The target is an HPt domain-containing protein from Parabasalia, and the sequence used here may be just one domain of it. The site is a mostly helical surface that mixes hydrophobic, amide and charged side chains.

Target sequence: MTRESLREEPVIDEEIVEQNLELMDAKFPDELMEEWNVTIIPLIHEVIDNFAKLDDMDCYQKAHKCAGSALQIGANQLGQALRTVSHLRKGGQFEPAKEIMEDVPGYLEAFEKIVAESK

Starting sequence of the 94-residue minibinder: MEVNDGGGEVSVYDEIDLSKITPDELRQRLLEIYRIAKKGVDKGARVTVIVIIRKYDPDDPAKVMHIRMLMRSLRKLAERAVKKPRIIVELLRN

Backbone model:
């Protein structure tokens, strides 16, 4: 995906959120959000804060893990952006990945605002 | 997936090779199993769920998370069921 197309992605995967409601009686069940809050959010910040210092393979692996977890909990825009960064870094494309990473803090903020408002 | 819904009994049997299914396909398949079990529990039927997971990889978080969600959801159904369901989710690495 491109930087421009990522900006147009829905923040939330509504299908996943509706399935969570059906399965767990919550849009963002605490049981799933625990790992997100304790492990994944800090890892996202590590990738953001150290992006230039991380070599391509290390950045790929960390962004890939964050993307998988984000997509699974319904953080669509954030997850798609992190997946794109992971693919670009795996392919050695630092500058395109960096440009997308500049938008990631805003994508994280948008998702977390929705989670907070659902409580 | 094999489903029998006859009167006071509902059973679901499935065998899923994780190497041959995407995370999204897995999510949908597990959701279908849950919905069948829930329908049986809600109408007071005796429910049996048997799911065999093959090629289980604990280092694949997307697929592991969906399986954990199913197991938790089935446990919650069992807590409120009138007739105690039989639930077996077997995780095999082969």
């Amino acid at each position: 995906m491109t930087r421009e197309s990522l900006r147009e992605e829905p923040v939330i995967d509504e299908e996943i959120v509706e399935q969570n409601l059906e399965l767990m009686d919550a849009k963002f069940p605490d049981e799933l959000m625990e790992e997100w809050n304790v492990t994944i959010i800090p890892l996202i910040h590590e990738v953001i804060d150290n992006f230039a210092k991380l070599d391509d393979m290390d950045c790929y692996q960390k962004a890939h893990k964050c993307a998988g977890s984000a997509l699974q909990i319904g953080a669509n825009q954030l997850g798609q952006a992190l997946r794109t960064v992971s693919h670009l870094r795996k392919g050695g494309q630092f500058e395109p990945a960096k440009e997308i990473m500049e938008d990631v803090p805003g994508y994280l903020e948008a998702f977390e605002k929705i989670v907070a408002e659902s409580k | 997936m094999e489903v029998n819904d006859g009167g006071g009994e509902v059973s679901v049997y499935d065998e899923i090779d994780l190497s041959k299914i995407t995370p999204d396909e897995l999510r949908q398949r597990l959701l279908e199993i849950y919905r069948i079990a829930k329908k049986g529990v809600d109408k007071g039927a005796r429910v049996t769920v048997i799911v065999i997971i093959r090629k289980y990889d604990p280092d694949d978080p997307a697929k592991v998370m969906h399986i954990r969600m199913l197991m938790r959801s089935l446990r919650k159904l069992a807590e409120r069921a009138v007739k105690k369901p039989r639930i077996i989710v077997e995780l095999l690495r082969n």

All structures and outcomes here are computed predictions, and none comes from an assay. Each candidate makes replacements in the binder and is compared with the parent sequence, the best design so far. The starting design has no reliable placement on the target, so its residues have no assignable contacts.

The first candidate combines V12I, in the binder's second strand, with K76H, in its second helix. The pair is predicted to be damaging and is set aside. The binder remains unplaced, so no contact explains the result.

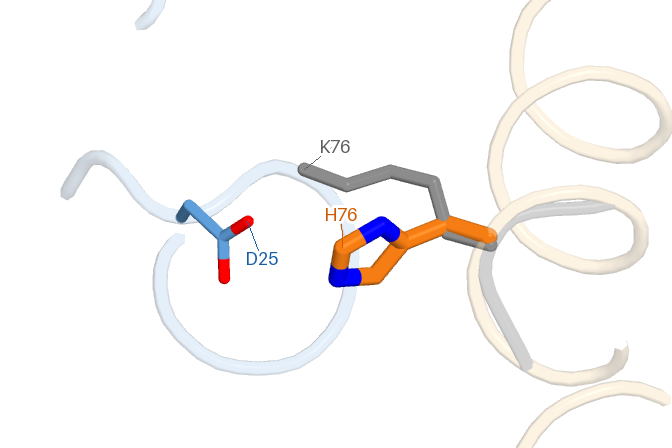
K76H near target Asp25, with old side chains in gray, new ones in orange and target residues in blue. The close-ups each come from a single predicted structure, whose polar contacts are dashed; the text follows the consensus of the predictions, so the two can differ.

Y34M and M65N remove an aromatic ring from the first helix and make a hydrophobic position in the second polar. The prediction is that they are damaging. With neither design reliably docked, the cause is unclear.

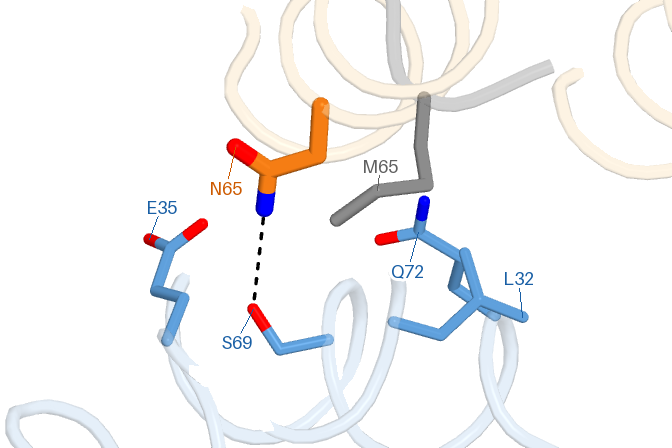
M65N with target Leu32, Glu35, Ser69 and Gln72.

Y34V shrinks the same tyrosine, while A62R and R68Q shift a positive charge along the second helix. This candidate is also predicted to be damaging, and yields no dependable interface to interpret.

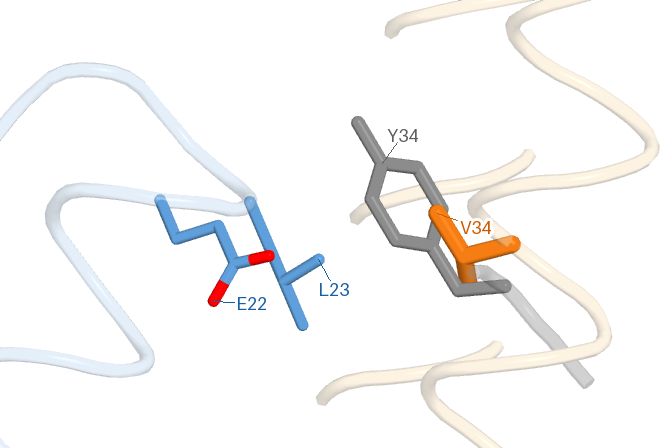
Y34V with target Glu22 and Leu23.

R27S shortens a basic side chain in the first helix, and A62L adds bulk to the second. Together they are predicted to be damaging, and the binder's position stays uncertain.

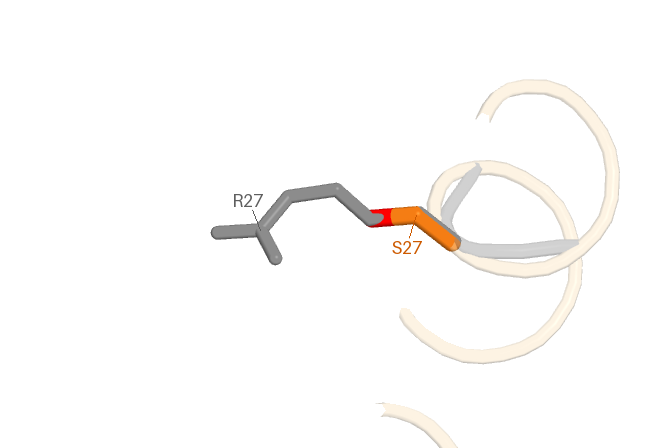
R27S, with no target residue close enough to draw.

R27W tries a large ring in place of that arginine, alongside L31I in the same helix. Again the predicted effect is damaging, with no trustworthy contacts to say why. The starting design is still the parent sequence.

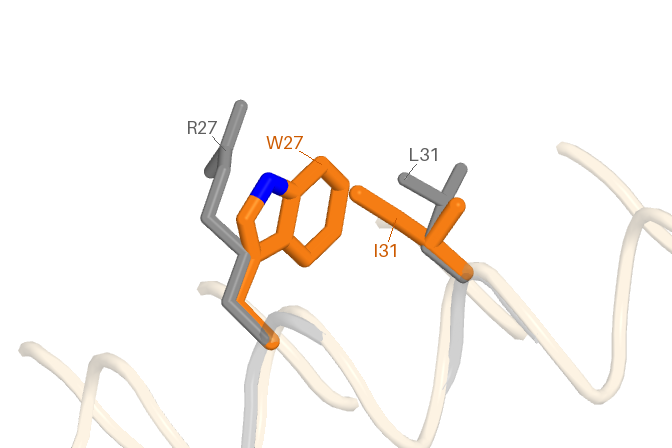
R27W and L31I, with no target residue close enough to draw.

M69F and R72N alter neighboring turns of the second helix, where neither old residue has a known partner. The pair is predicted to be advantageous and becomes the parent sequence. A credible complex appears: binder Phe69 lies against target Met24, Pro29, Glu31 and Leu32, while binder Asn72 touches target Glu31 and hydrogen-bonds to Glu34. A rigid ring plausibly anchors the helix on this largely hydrophobic patch, although the two replacements are not tested separately.

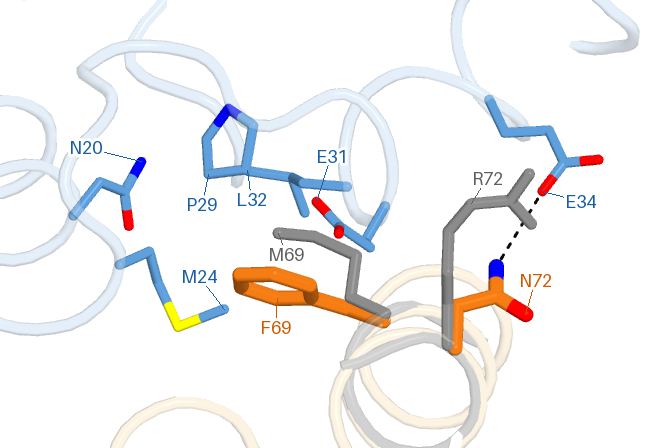
M69F and R72N with target Met24, Pro29, Glu31, Leu32 and Glu34.

Q28Y and L31Y put tyrosines in the first helix, where binder Gln28 hydrogen-bonds to target Gln19 and binder Leu31 rests on target Leu23. They are predicted to be strongly damaging. The docking becomes unreliable, perhaps because the rings fit poorly where smaller side chains met the target.

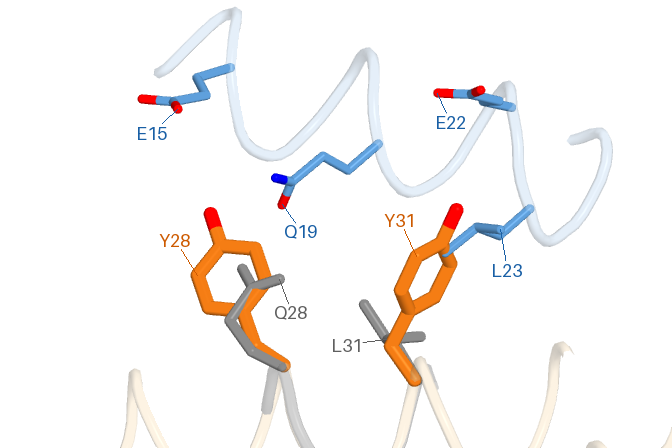
Q28Y and L31Y with target Glu15, Gln19, Glu22 and Leu23.

P61Q and H66D change the second helix. Binder Pro61 contacts target Ile40 and Lys65, and binder His66 both leans on and hydrogen-bonds to target Gln72. The candidate is predicted to be severely damaging, with no settled pose. Losing the compact proline could be responsible, as could trading histidine's ring for a negative charge near an acid-rich target.

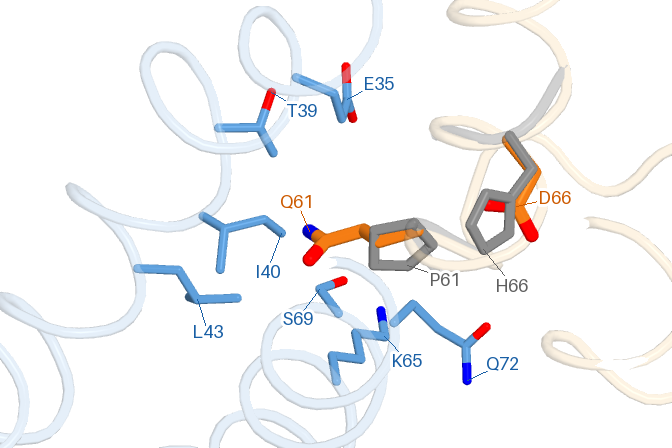
P61Q and H66D with target Ile40, Lys65, Ser69 and Gln72.

N4L, D42E and S73G lie in the first strand, first helix and second helix, respectively. Binder Asn4 and Asp42 have no consistent partner, and Ser73 only grazes target Met24 and Glu31. The set is predicted to be damaging. Confidence in the pose is lost, which such marginal contacts do not explain.

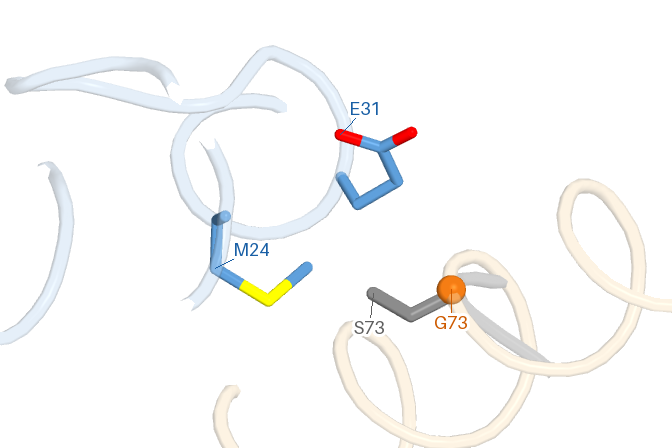
S73G with target Met24 and Glu31.

F69K and S73M replace the binder's ring on the target's Met24 and Leu32 patch and enlarge the serine at its edge. Their predicted effect is strongly damaging. No reliable interface survives, probably because lysine is a poor substitute for an aromatic surface, though Met73 may contribute.

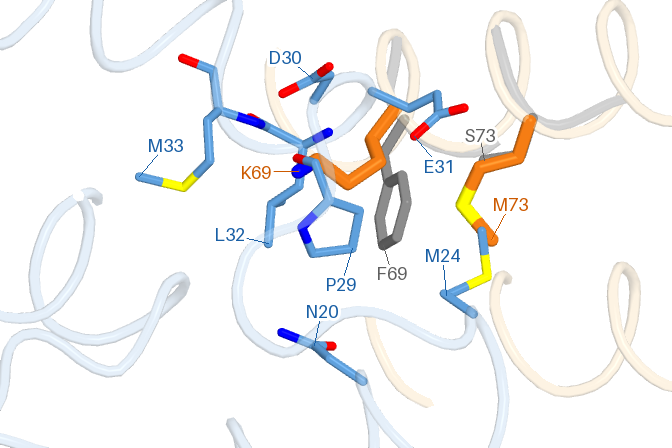
F69K and S73M with target Met24, Pro29, Glu31 and Leu32.

R27K and F69L are more conservative. Binder Arg27 hydrogen-bonds to target Gln19, Asn20 and the backbone of Ile16, while Phe69 covers the hydrophobic patch. This pair is predicted to be highly damaging and leaves the binder unplaced. Keeping charge and hydrophobicity appears insufficient: lysine lacks arginine's spread of hydrogen-bond donors, and leucine lacks the broad, flat ring. Either loss could account for it.

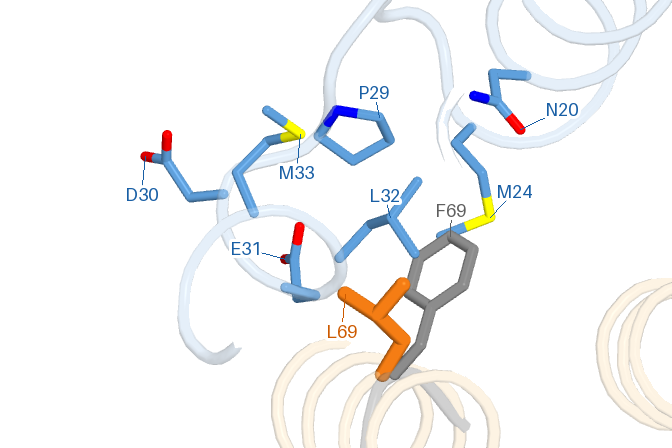
F69L with target Met24, Pro29, Glu31 and Leu32.

D24N neutralizes a first-helix residue that hydrogen-bonds to target Gln72. N72R restores the binder's original arginine in place of the asparagine contacting target Glu31 and Glu34. The pair is predicted to be strongly advantageous and is carried forward. Binder Arg72 lies along those glutamates and forms salt bridges with target Glu34 and Glu35, while binder Asn24 only brushes target Gln72. Elsewhere, binder Met65 leaves target Trp36, and binder Arg68 loses its salt bridge to target Glu34. Better charge matching is the likely benefit, since both replacements make the binder more positive.

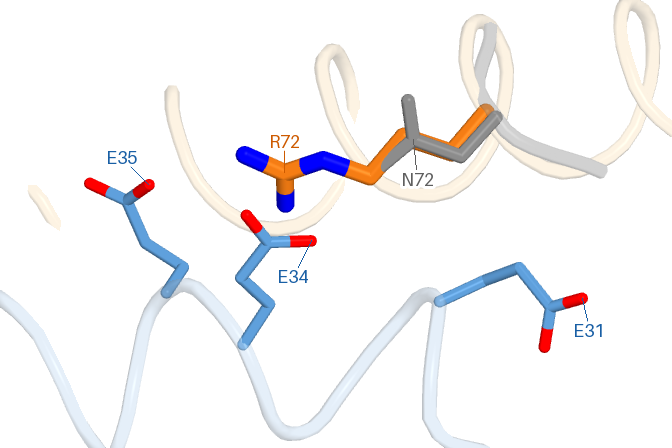
N72R with target Glu31, Glu34 and Glu35.

M65I and S73G both affect the second helix. Binder Met65 nestles among target Leu32, Glu35, Ser69, Gln72 and Ile73, whereas Ser73 still makes only glancing contact. This candidate is predicted to be severely damaging. The pose is no longer dependable, possibly because branched isoleucine cannot reach where flexible methionine does.

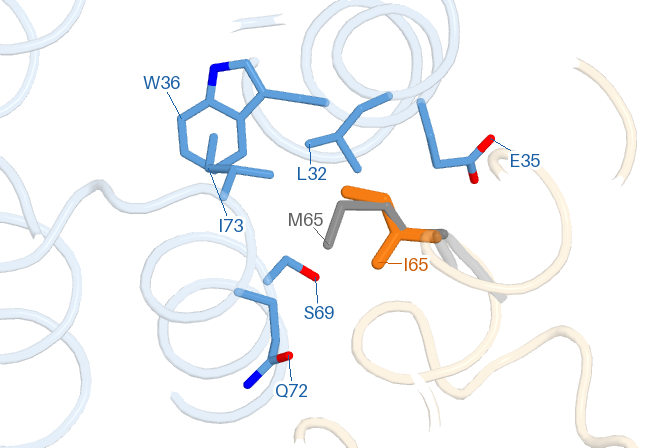
M65I with target Leu32, Glu35, Ser69, Gln72 and Ile73.

Y34W enlarges a binder residue resting on target Met24, while M65A and F69V shrink the two that share target Leu32. The prediction is strongly damaging, with no credible docking. Stripping so much hydrophobic surface from the second helix is a likely cause, but the tryptophan's part is unknown.

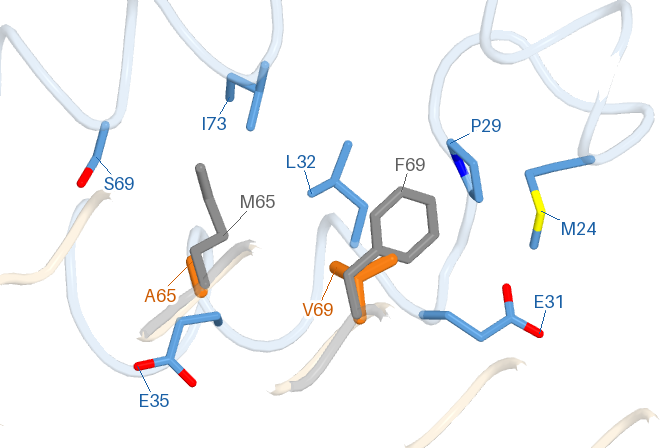
M65A and F69V with target Met24, Leu32, Glu35 and Ile73.

V41L, at a first-helix position with no lasting target contact, joins M65I and S73G, which again replace the well-packed methionine and the peripheral serine. The trio is predicted to be highly damaging. The binder is again unplaced, so Leu41 does not rescue the other two.

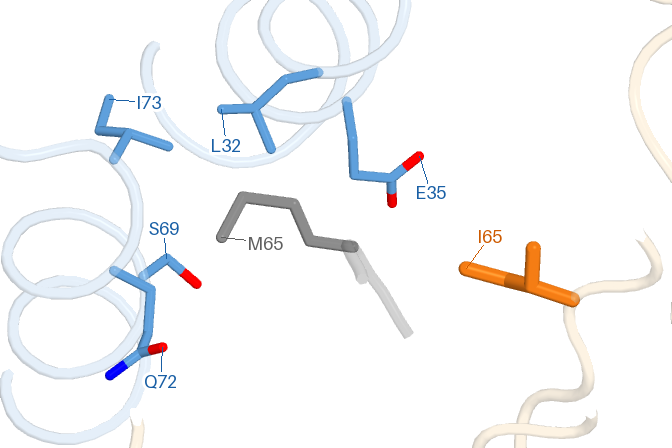
M65I with target Leu32, Glu35, Ser69, Gln72 and Ile73.

S73G next accompanies Y56F, in a loop, and K63Y, in the second helix. Of the old binder residues, only Ser73 touches the target, and just lightly. This combination is predicted to be strongly advantageous and becomes the parent sequence. Binder Phe56 and Tyr63 make no steady contact, and Gly73 skims target Leu23, Met24 and Asp25.

The first helix shifts its contacts. Binder Arg27 gains packing on target Ile16 and a hydrogen bond to Gln72, losing the one to Asn20. Binder Leu30 gains target Leu23, binder Arg35 loses it, and binder Tyr34 leaves target Met24. The effect may be indirect, through the binder's fold or seating, and no single replacement can take credit. Since Gly73 is accommodated here, Ile65 looks the likelier liability in the candidates that contained both.

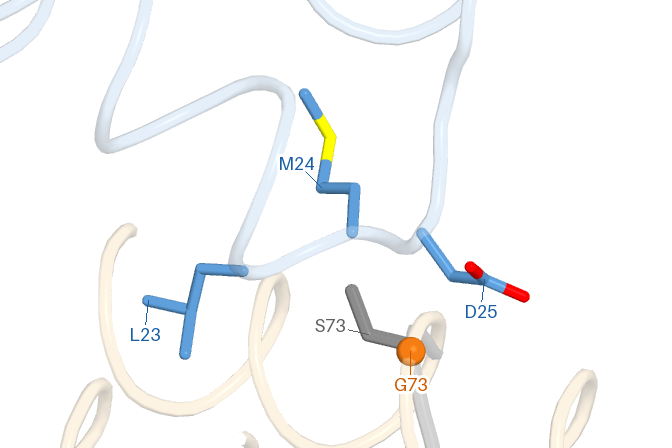
S73G with target Leu23, Met24 and Asp25.

Q28M, L31A and Y34W run along the first helix. Binder Gln28 hydrogen-bonds to target Gln19, binder Leu31 contacts target Gln19, Glu22 and Leu23, and binder Tyr34 lies against target Glu22 and Asp25, hydrogen-bonding to the latter. The replacements are predicted to be severely damaging. The pose becomes uncertain, plausibly because an amide, a hydroxyl and leucine's packing surface vanish together.

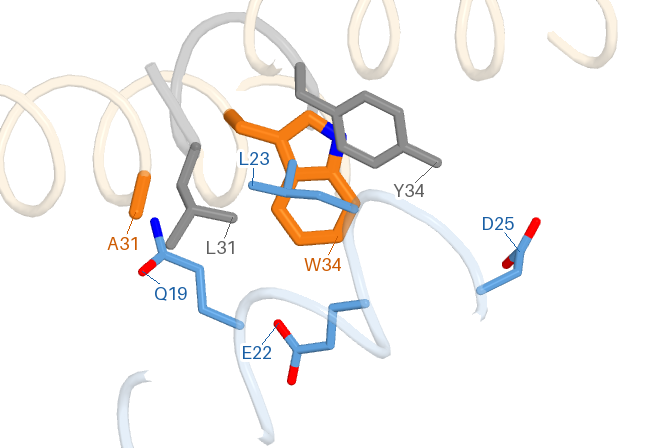
L31A and Y34W with target Gln19, Glu22, Leu23 and Asp25.

N24D and Y63K restore two starting residues. Binder Asn24 now hydrogen-bonds to target Gln72, while Tyr63 has no regular partner. Reverting them is predicted to be strongly damaging, and no reliable complex remains. Aspartate made that hydrogen bond in an earlier parent sequence, so the contacts alone do not explain the result. Its negative charge, or a structural role for Tyr63, may matter.

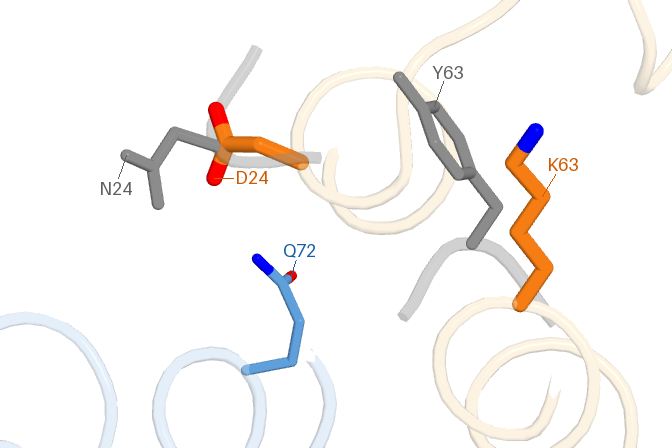
N24D and Y63K, with target Gln72.

The best design overall carries D24N, Y56F, K63Y, M69F and S73G. It has a confidently modelled interface and is predicted to be far better than the start.

Final sequence: MEVNDGGGEVSVYDEIDLSKITPNELRQRLLEIYRIAKKGVDKGARVTVIVIIRKFDPDDPAYVMHIRFLMRGLRKLAERAVKKPRIIVELLRN

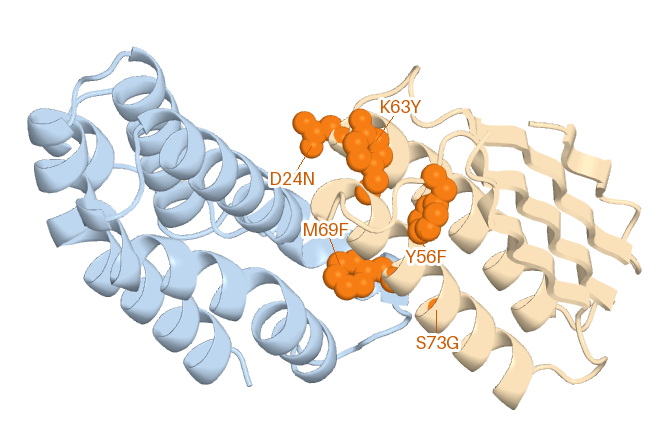
The final complex, with the target in pale blue, the binder in pale orange and side chains that differ from the start as orange spheres.

The predictions favor two helices with a hydrophobic center, although replacements always came in groups and individual preferences are inferred. The center calls for an aromatic ring at binder position 69, against target Leu23, Met24 and Leu32, and a long, flexible methionine at 65, against target Glu35, Gln72 and Ile73. Binder Leu30, Leu31 and Leu70 add cover for target Leu23.

Around this center, the model favors positive charge facing the target's acids. Binder Arg35 pairs with target Glu22, binder Arg68 with target Glu35, binder Arg72 with target Glu31 and Glu34, binder Lys76 with target Glu31, and binder Arg80 with target Asp25. Hydrogen-bonding side chains complete the interface: binder Asn24, Arg27, Gln28 and His66 serve the target's Gln19, Asn20 and Gln72, and binder Tyr34 meets target Asp25.

The predictions argue against smaller or charged side chains at binder position 69, shorter or branched ones at 65, paired aromatic rings at 28 and 31, and acids at 24 or 66. They also favor keeping Phe56, Tyr63 and Gly73 together, despite how little these binder residues touch the target.